# Minibinder variants against a CheY-like chemotaxis protein

The target is a CheY-like chemotaxis protein from Azospirillaceae.

Target sequence: MSAILIVDDNAEFRDYLCEAVRRLGHAPVMAASAREGLAILVRQPVRAVISDLLMPEMDGLEMAREVRSMHPDMPLLILSDGPEGITAPCLRAAQLIYGAAISEKGGGLGPLLADFLAQPGKEACEPAA

Starting minibinder: MSKKERKEREIRLLKKFAELFQKDITPEMIDIAREFHERFQKQSFSEEAERFHAKIYELLKKQ

All structures here are computed, and every effect on binding is an estimate that has not been tested experimentally.

## Alanine in place of Leu14

Alanine in place of the binder's Leu14 is predicted to be roughly affinity-neutral. On helix 1, the leucine rests against target Ile86, which alanine hardly reaches, so that contact seems dispensable. The starting design remains the incumbent, the best design so far.

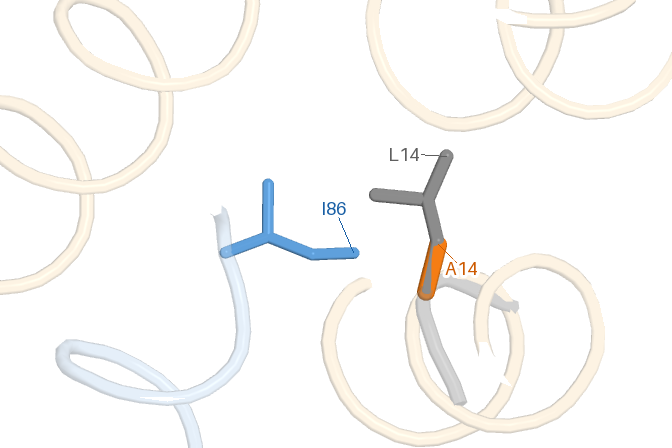
Alanine in place of Leu14 beside target Ile86, with the old side chain gray, the new one orange and the target blue. The close-ups each come from a single predicted structure, whose polar contacts are dashed; the text follows the consensus of the predictions, so the two can differ.

## Phenylalanine in place of Leu14, isoleucine in place of Phe36

This variant's modeled binding underperforms the incumbent's. Both new side chains keep their predecessors' partners, but binder Phe17 loses target Ile86, Pro89 and Cys90. Reshaping nearby hydrophobic residues may dislodge that ring, though neither change can be blamed alone.

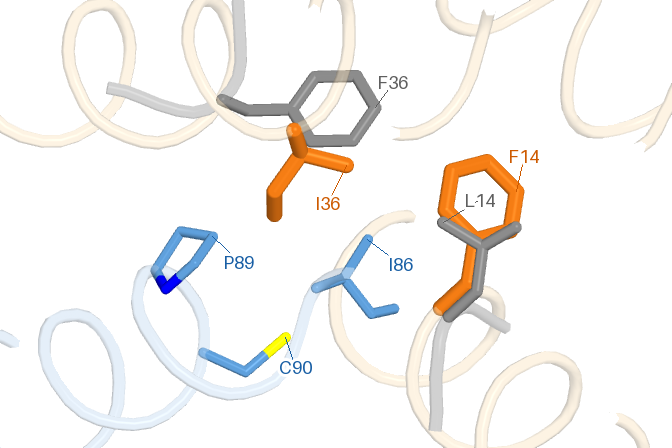
Phenylalanine at 14 and isoleucine at 36, with target Ile86, Pro89 and Cys90.

## Leucine in place of Phe17, methionine in place of Arg39

Together, these changes appear highly detrimental to predicted binding. Phe17 covers target Ile86, Pro89, Cys90 and Ala93, whereas leucine meets target Leu61 instead. On helix 2, methionine keeps nonpolar contact but cannot make arginine's hydrogen bond to the backbone of target Pro83. Either loss could matter.

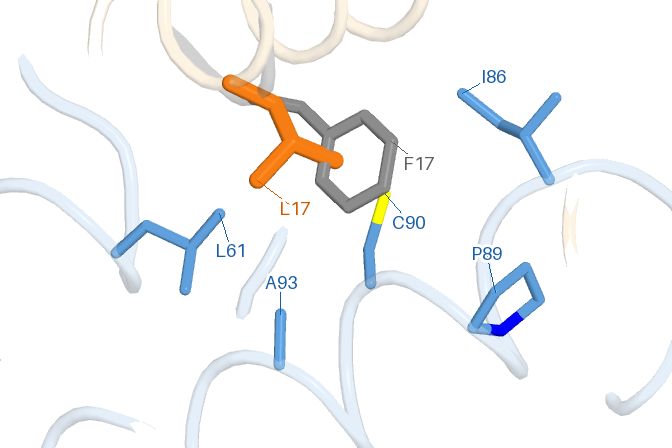
Leucine in place of Phe17, with target Leu61, Ile86, Pro89, Cys90 and Ala93.

## Isoleucine in place of Glu28, asparagine in place of Gln43

In this variant, the computed bond with the target is far weaker than in the incumbent. Position 28 still touches target Leu96. In the binder's loop, asparagine is a carbon shorter than glutamine and loses the hydrogen bonds to target Glu84 and the Gly85 backbone. The pairing leaves each change's share unclear.

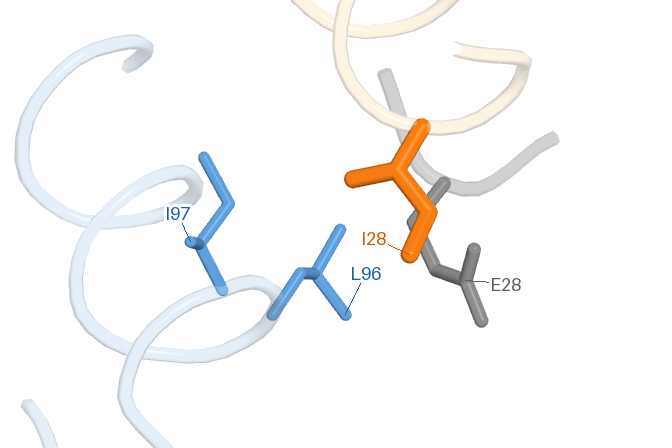
Isoleucine in place of Glu28, near target Leu96 and Ile97.

## Glycine in place of Leu14, serine in place of Lys16

For the modeled complex, this pair is about affinity-neutral. Glycine all but gives up target Ile86. Serine trades lysine's salt bridge with target Glu62 for a hydrogen bond to target Asp59 and contact with Leu61. Gains and losses may balance, and the incumbent stays.

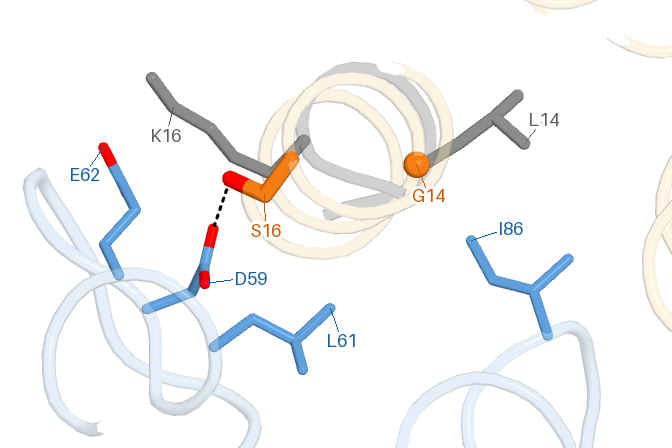
Glycine at 14 and serine at 16, with target Asp59, Leu61, Glu62 and Ile86.

## Leucine in place of Glu28

This variant's predicted binding falls far short of the incumbent's. Leucine looks a natural partner for target Leu96 and keeps that contact. Elsewhere, however, binder Leu13 loses target Leu54 and Ile86, and binder Phe17 also leaves Ile86. Both variants with a hydrophobic residue at 28 fare badly, suggesting that glutamate is preferred, though its own contact does not explain why.

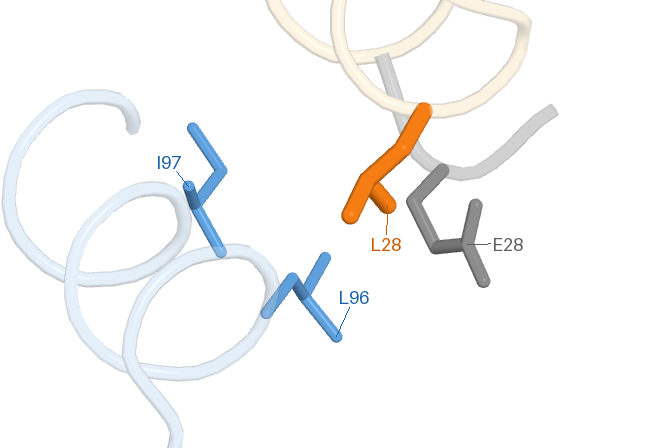
Leucine in place of Glu28, near target Leu96 and Ile97.

## Arginine in place of Leu13

This change appears severely detrimental to computed binding. Leu13 nestles among target Leu53, Leu54, Asp59, Leu61, Ile86 and Cys90, a mostly nonpolar pocket. The variant cannot be placed reliably on the target, plausibly because burying a long, charged side chain there is too costly.

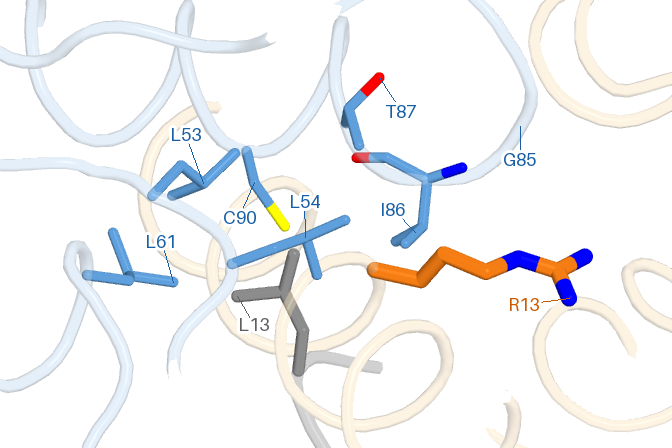
Arginine in place of Leu13, laid onto the incumbent's pose among target Leu53, Leu54, Leu61, Ile86 and Cys90.

## Lysine in place of Arg6, serine in place of Glu10

Here the bond with the target is expected to be much weaker than in the incumbent. Arg6 lies against target Leu54 and forms a salt bridge with Asp81, while lysine only grazes them despite its matching charge. Position 10 also leaves target Leu54, for Ile86. Together, the changes probably loosen the start of helix 1.

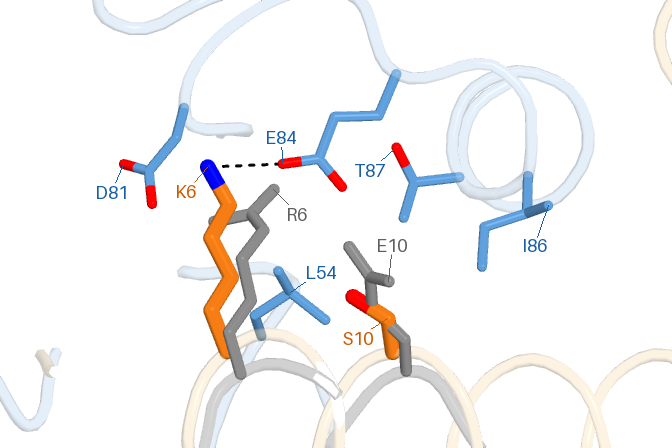
Lysine at 6 and serine at 10, with target Leu54, Asp81 and Ile86.

## Aspartate in place of Glu10, arginine in place of Phe36

This pair is predicted to be strongly affinity-reducing. Glu10 touches target Leu54, and Phe36 covers target Ile86 and Pro89. The variant yields no trustworthy arrangement, so its contacts are unknown. A charge on that nonpolar patch is a plausible cause, but the shorter acid may contribute.

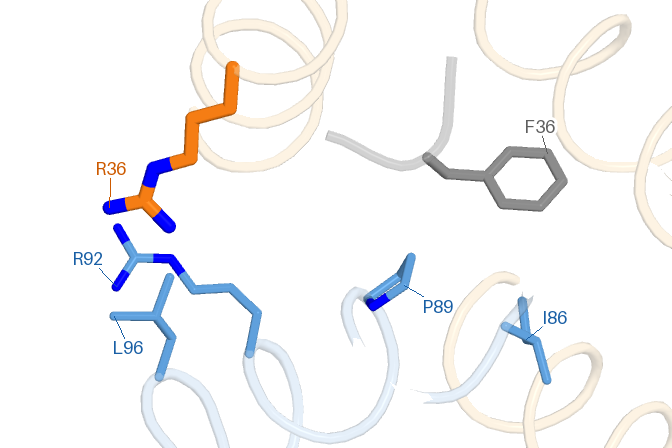
Arginine in place of Phe36, laid onto the incumbent's pose near target Ile86, Pro89, Arg92 and Leu96.

## Tyrosine in place of Ile32, isoleucine in place of Phe36

In modeled binding, this variant trails the incumbent by a wide margin. Ile32 fits against target Ala93, Leu96 and Ile97, one helical turn from binder Phe36. Enlarging one side chain while shrinking the other may spoil the fit of helix 2, although the complex is too uncertain to show how.

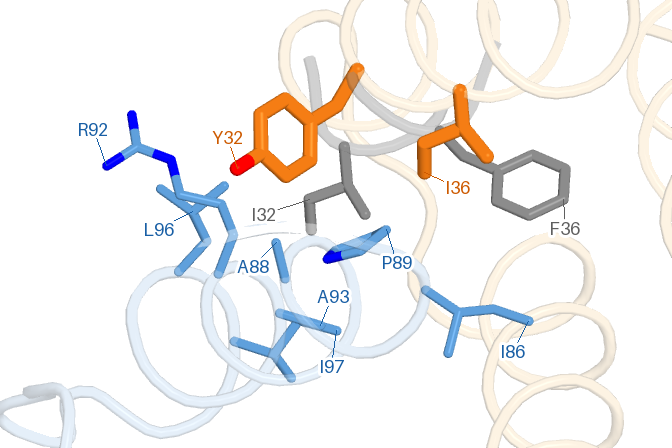
Tyrosine at 32 and isoleucine at 36, with target Ile86, Pro89, Ala93, Leu96 and Ile97.

## Leucine in place of Arg9, tryptophan in place of Arg39

These changes look very damaging to predicted binding. Leucine preserves contact with target Leu54, Met55 and Pro56, but forfeits the salt bridge to target Asp9 and the hydrogen bond to the Leu54 backbone. Tryptophan bonds to the target backbone at Gly85 instead of Pro83. Nonpolar contact seems a poor substitute for what one or both arginines supply.

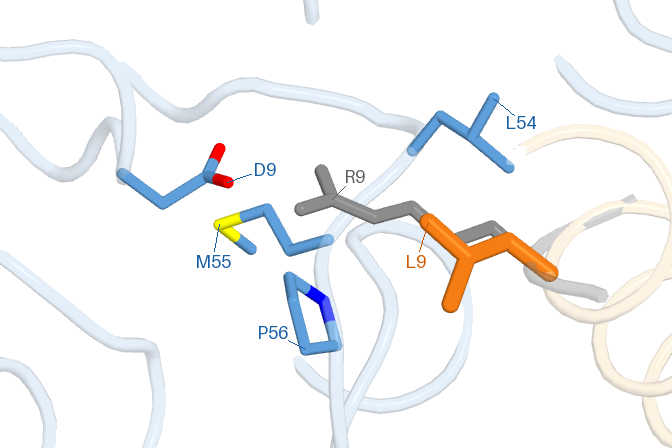
Leucine in place of Arg9, with target Asp9, Leu54, Met55 and Pro56.

## Tyrosine in place of Arg12

With this change, the modeled bond is far weaker than the incumbent's. Arginine lies along target Glu57, whereas tyrosine only brushes target Asp59, and neighboring binder Leu13 loses target Leu61 and Ile86. A rigid aromatic ring probably suits this acidic loop poorly.

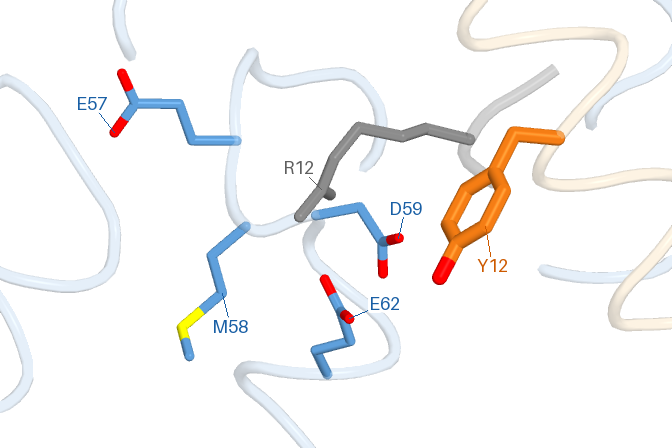
Tyrosine in place of Arg12, with target Glu57, Met58, Asp59 and Glu62.

## Asparagine in place of Asp24

For the binder in complex with the target, this change is predicted to be affinity-enhancing. The loop aspartate has no lasting contact, but asparagine reaches target Ile97. Binder Leu20 gains target Tyr98, and binder Met29 gains target Ala93 and Leu96, although helix 1 loses contacts with target Ile86. Removing the charge may let the loop settle against this hydrophobic surface. The variant becomes the incumbent.

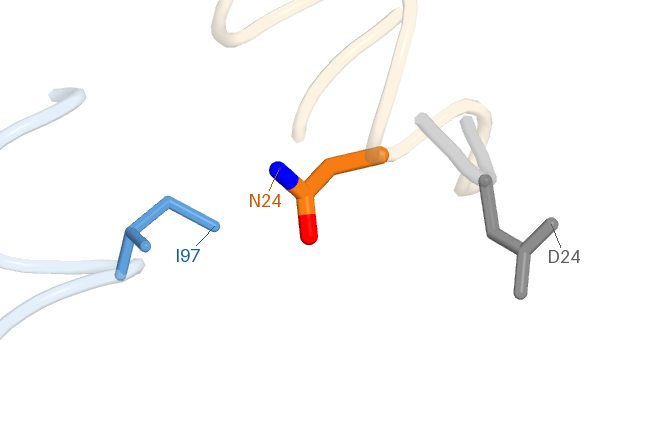
Asparagine in place of Asp24 beside target Ile97, with the old binder laid onto the new pose.

## Tyrosine in place of Ile32, methionine in place of Glu35

This variant's computed binding greatly underperforms the new incumbent's. Tyrosine keeps target Arg92 and Leu96 but loses Pro89 and Ala93. Methionine still touches target Pro89, yet lacks the salt bridge that Glu35 now makes with target Arg92. Poor shape fit and lost charge pairing are both plausible causes.

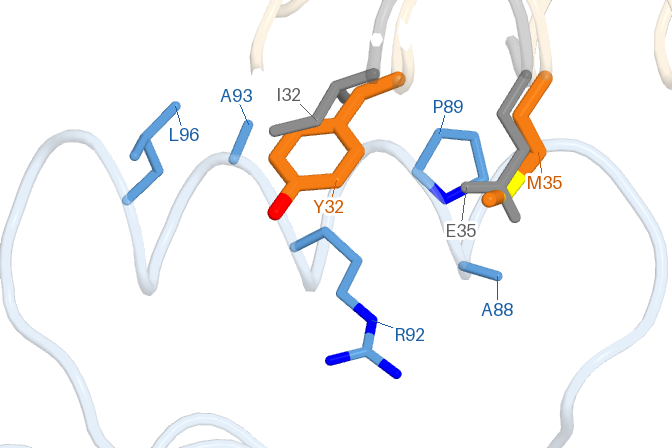
Tyrosine at 32 and methionine at 35, with target Pro89, Arg92, Ala93 and Leu96.

## Serine in place of Lys16, aspartate in place of Glu35

This pair appears beneficial to predicted binding. Serine again hydrogen-bonds to target Asp59 and touches Leu61, while binder Arg12 takes over the salt bridge with target Glu62 and reaches Met58. Aspartate keeps the pairing with target Arg92. The reorganized polar network may explain the gain, though neither change is tested alone. Both carry forward.

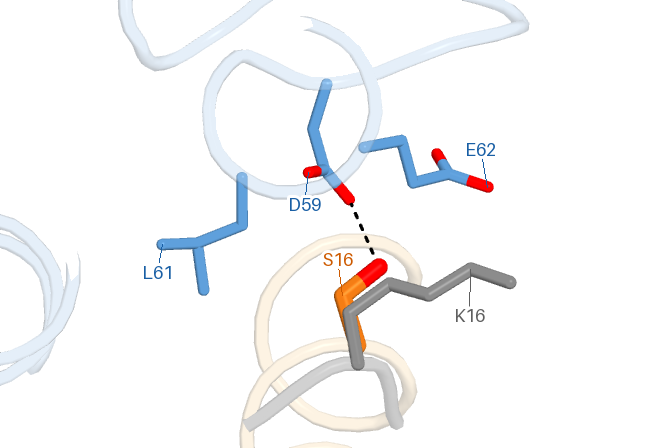
Serine in place of Lys16, with target Asp59, Leu61 and Glu62.

## Methionine in place of both Phe17 and Phe36

In this variant, the bond with the target is expected to be about as strong as in the incumbent. Met17 retains target Cys90 and Ala93, and Met36 retains target Ile86 and Pro89 while losing Cys90. Flexible hydrophobic chains can apparently stand in for the rings. The incumbent keeps its phenylalanines.

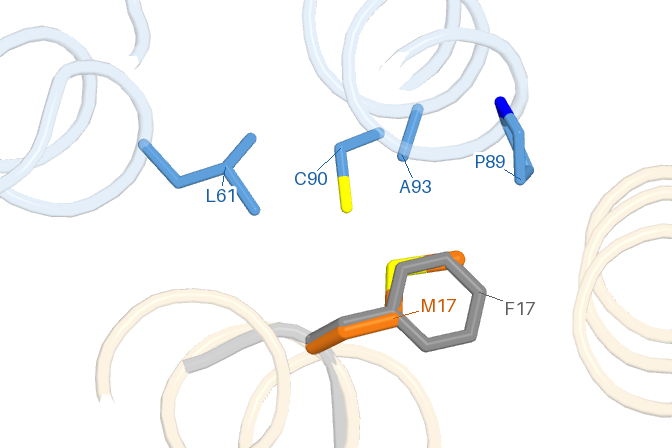
Methionine in place of Phe17, with target Leu61, Pro89, Cys90 and Ala93.

## Alanine in place of both Ile11 and Leu14

In the modeled complex, this pair is affinity-enhancing. Before and after, position 11 makes no stable target contact and position 14 merely skims target Ile86. Binder Asp35 gains target Pro89, and binder Gln43 moves its hydrogen bond from the backbone of target Ile86 to that of Gly85. Alanine favors helices, which might help, but the contacts do not clearly explain the result. Both alanines join the incumbent.

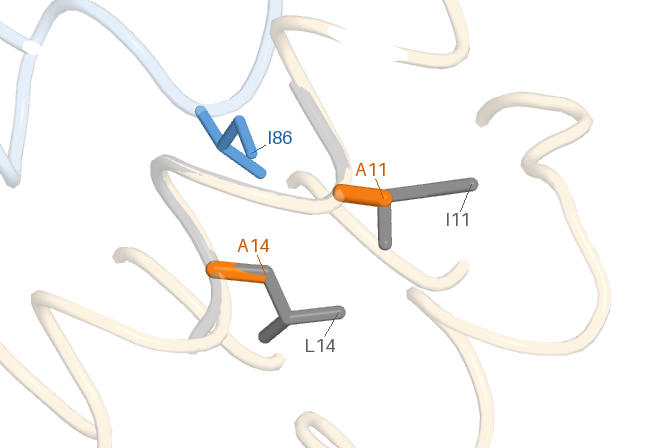
Alanines in place of Ile11 and Leu14, with target Ile86.

## Asparagine in place of Arg12, alanine in place of Gln43

This variant's predicted binding parallels the incumbent's. Asparagine keeps the hydrogen bond to the backbone of target Glu57 and replaces the salt bridge with hydrogen bonds to target Asp59 and Glu62. This suggests that position 12 needs well-placed hydrogen-bond donors more than charge. Alanine drops the bond to target Gly85 with no evident net cost. Neither change is kept.

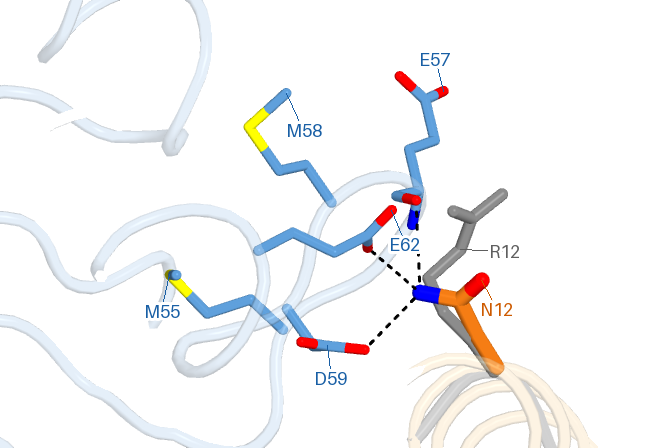
Asparagine in place of Arg12, with target Glu57, Asp59 and Glu62.

## The overall best design

The best design carries alanine in place of Ile11 and Leu14, serine in place of Lys16, asparagine in place of Asp24 and aspartate in place of Glu35. It is predicted to bind far better than the start, with a confidently modeled interface.

Final sequence: MSKKERKEREARLAKSFAELFQKNITPEMIDIARDFHERFQKQSFSEEAERFHAKIYELLKKQ

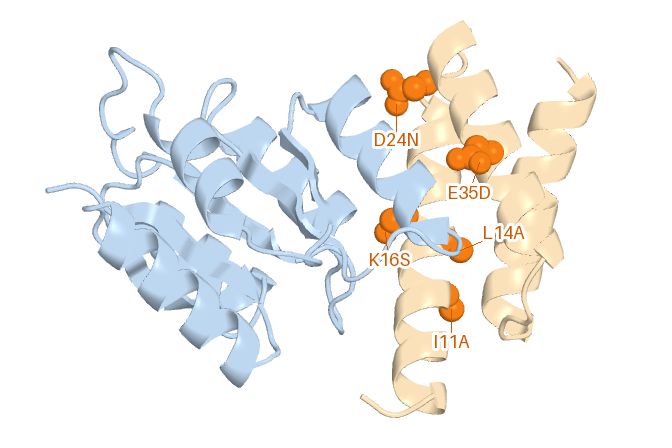
The final complex, with the target pale blue, the binder pale orange and side chains that differ from the start as orange spheres.

## What this target wants from a binder

The predictions favor a hydrophobic center. Binder Leu13 fills the pocket around target Leu53, Leu54 and Leu61, while binder Phe17, Leu20, Met29, Ile32 and Phe36 cover the target's helical face from Ile86 to Tyr98. Methionines are tolerated together at 17 and 36, and positions 11 and 14 can be small.

Around that center, they favor matched polar groups: binder Arg6 for target Asp81, binder Arg9 for target Asp9, and an acid at 35 for target Arg92. Arginine or asparagine at 12 and serine at 16 suit the target's acidic stretch from Glu57 to Glu62, while binder Arg39 bonds to the target backbone. Neutral asparagine is preferred at 24, and glutamate at 28.

The single changes to avoid are arginine at 13, tyrosine at 12 and leucine at 28. Leucine at 17, tyrosine at 32, arginine or isoleucine at 36, and replacements for binder Arg6, Arg9, Glu10 or Arg39 also accompany weaker predicted binding, though only paired changes support those warnings.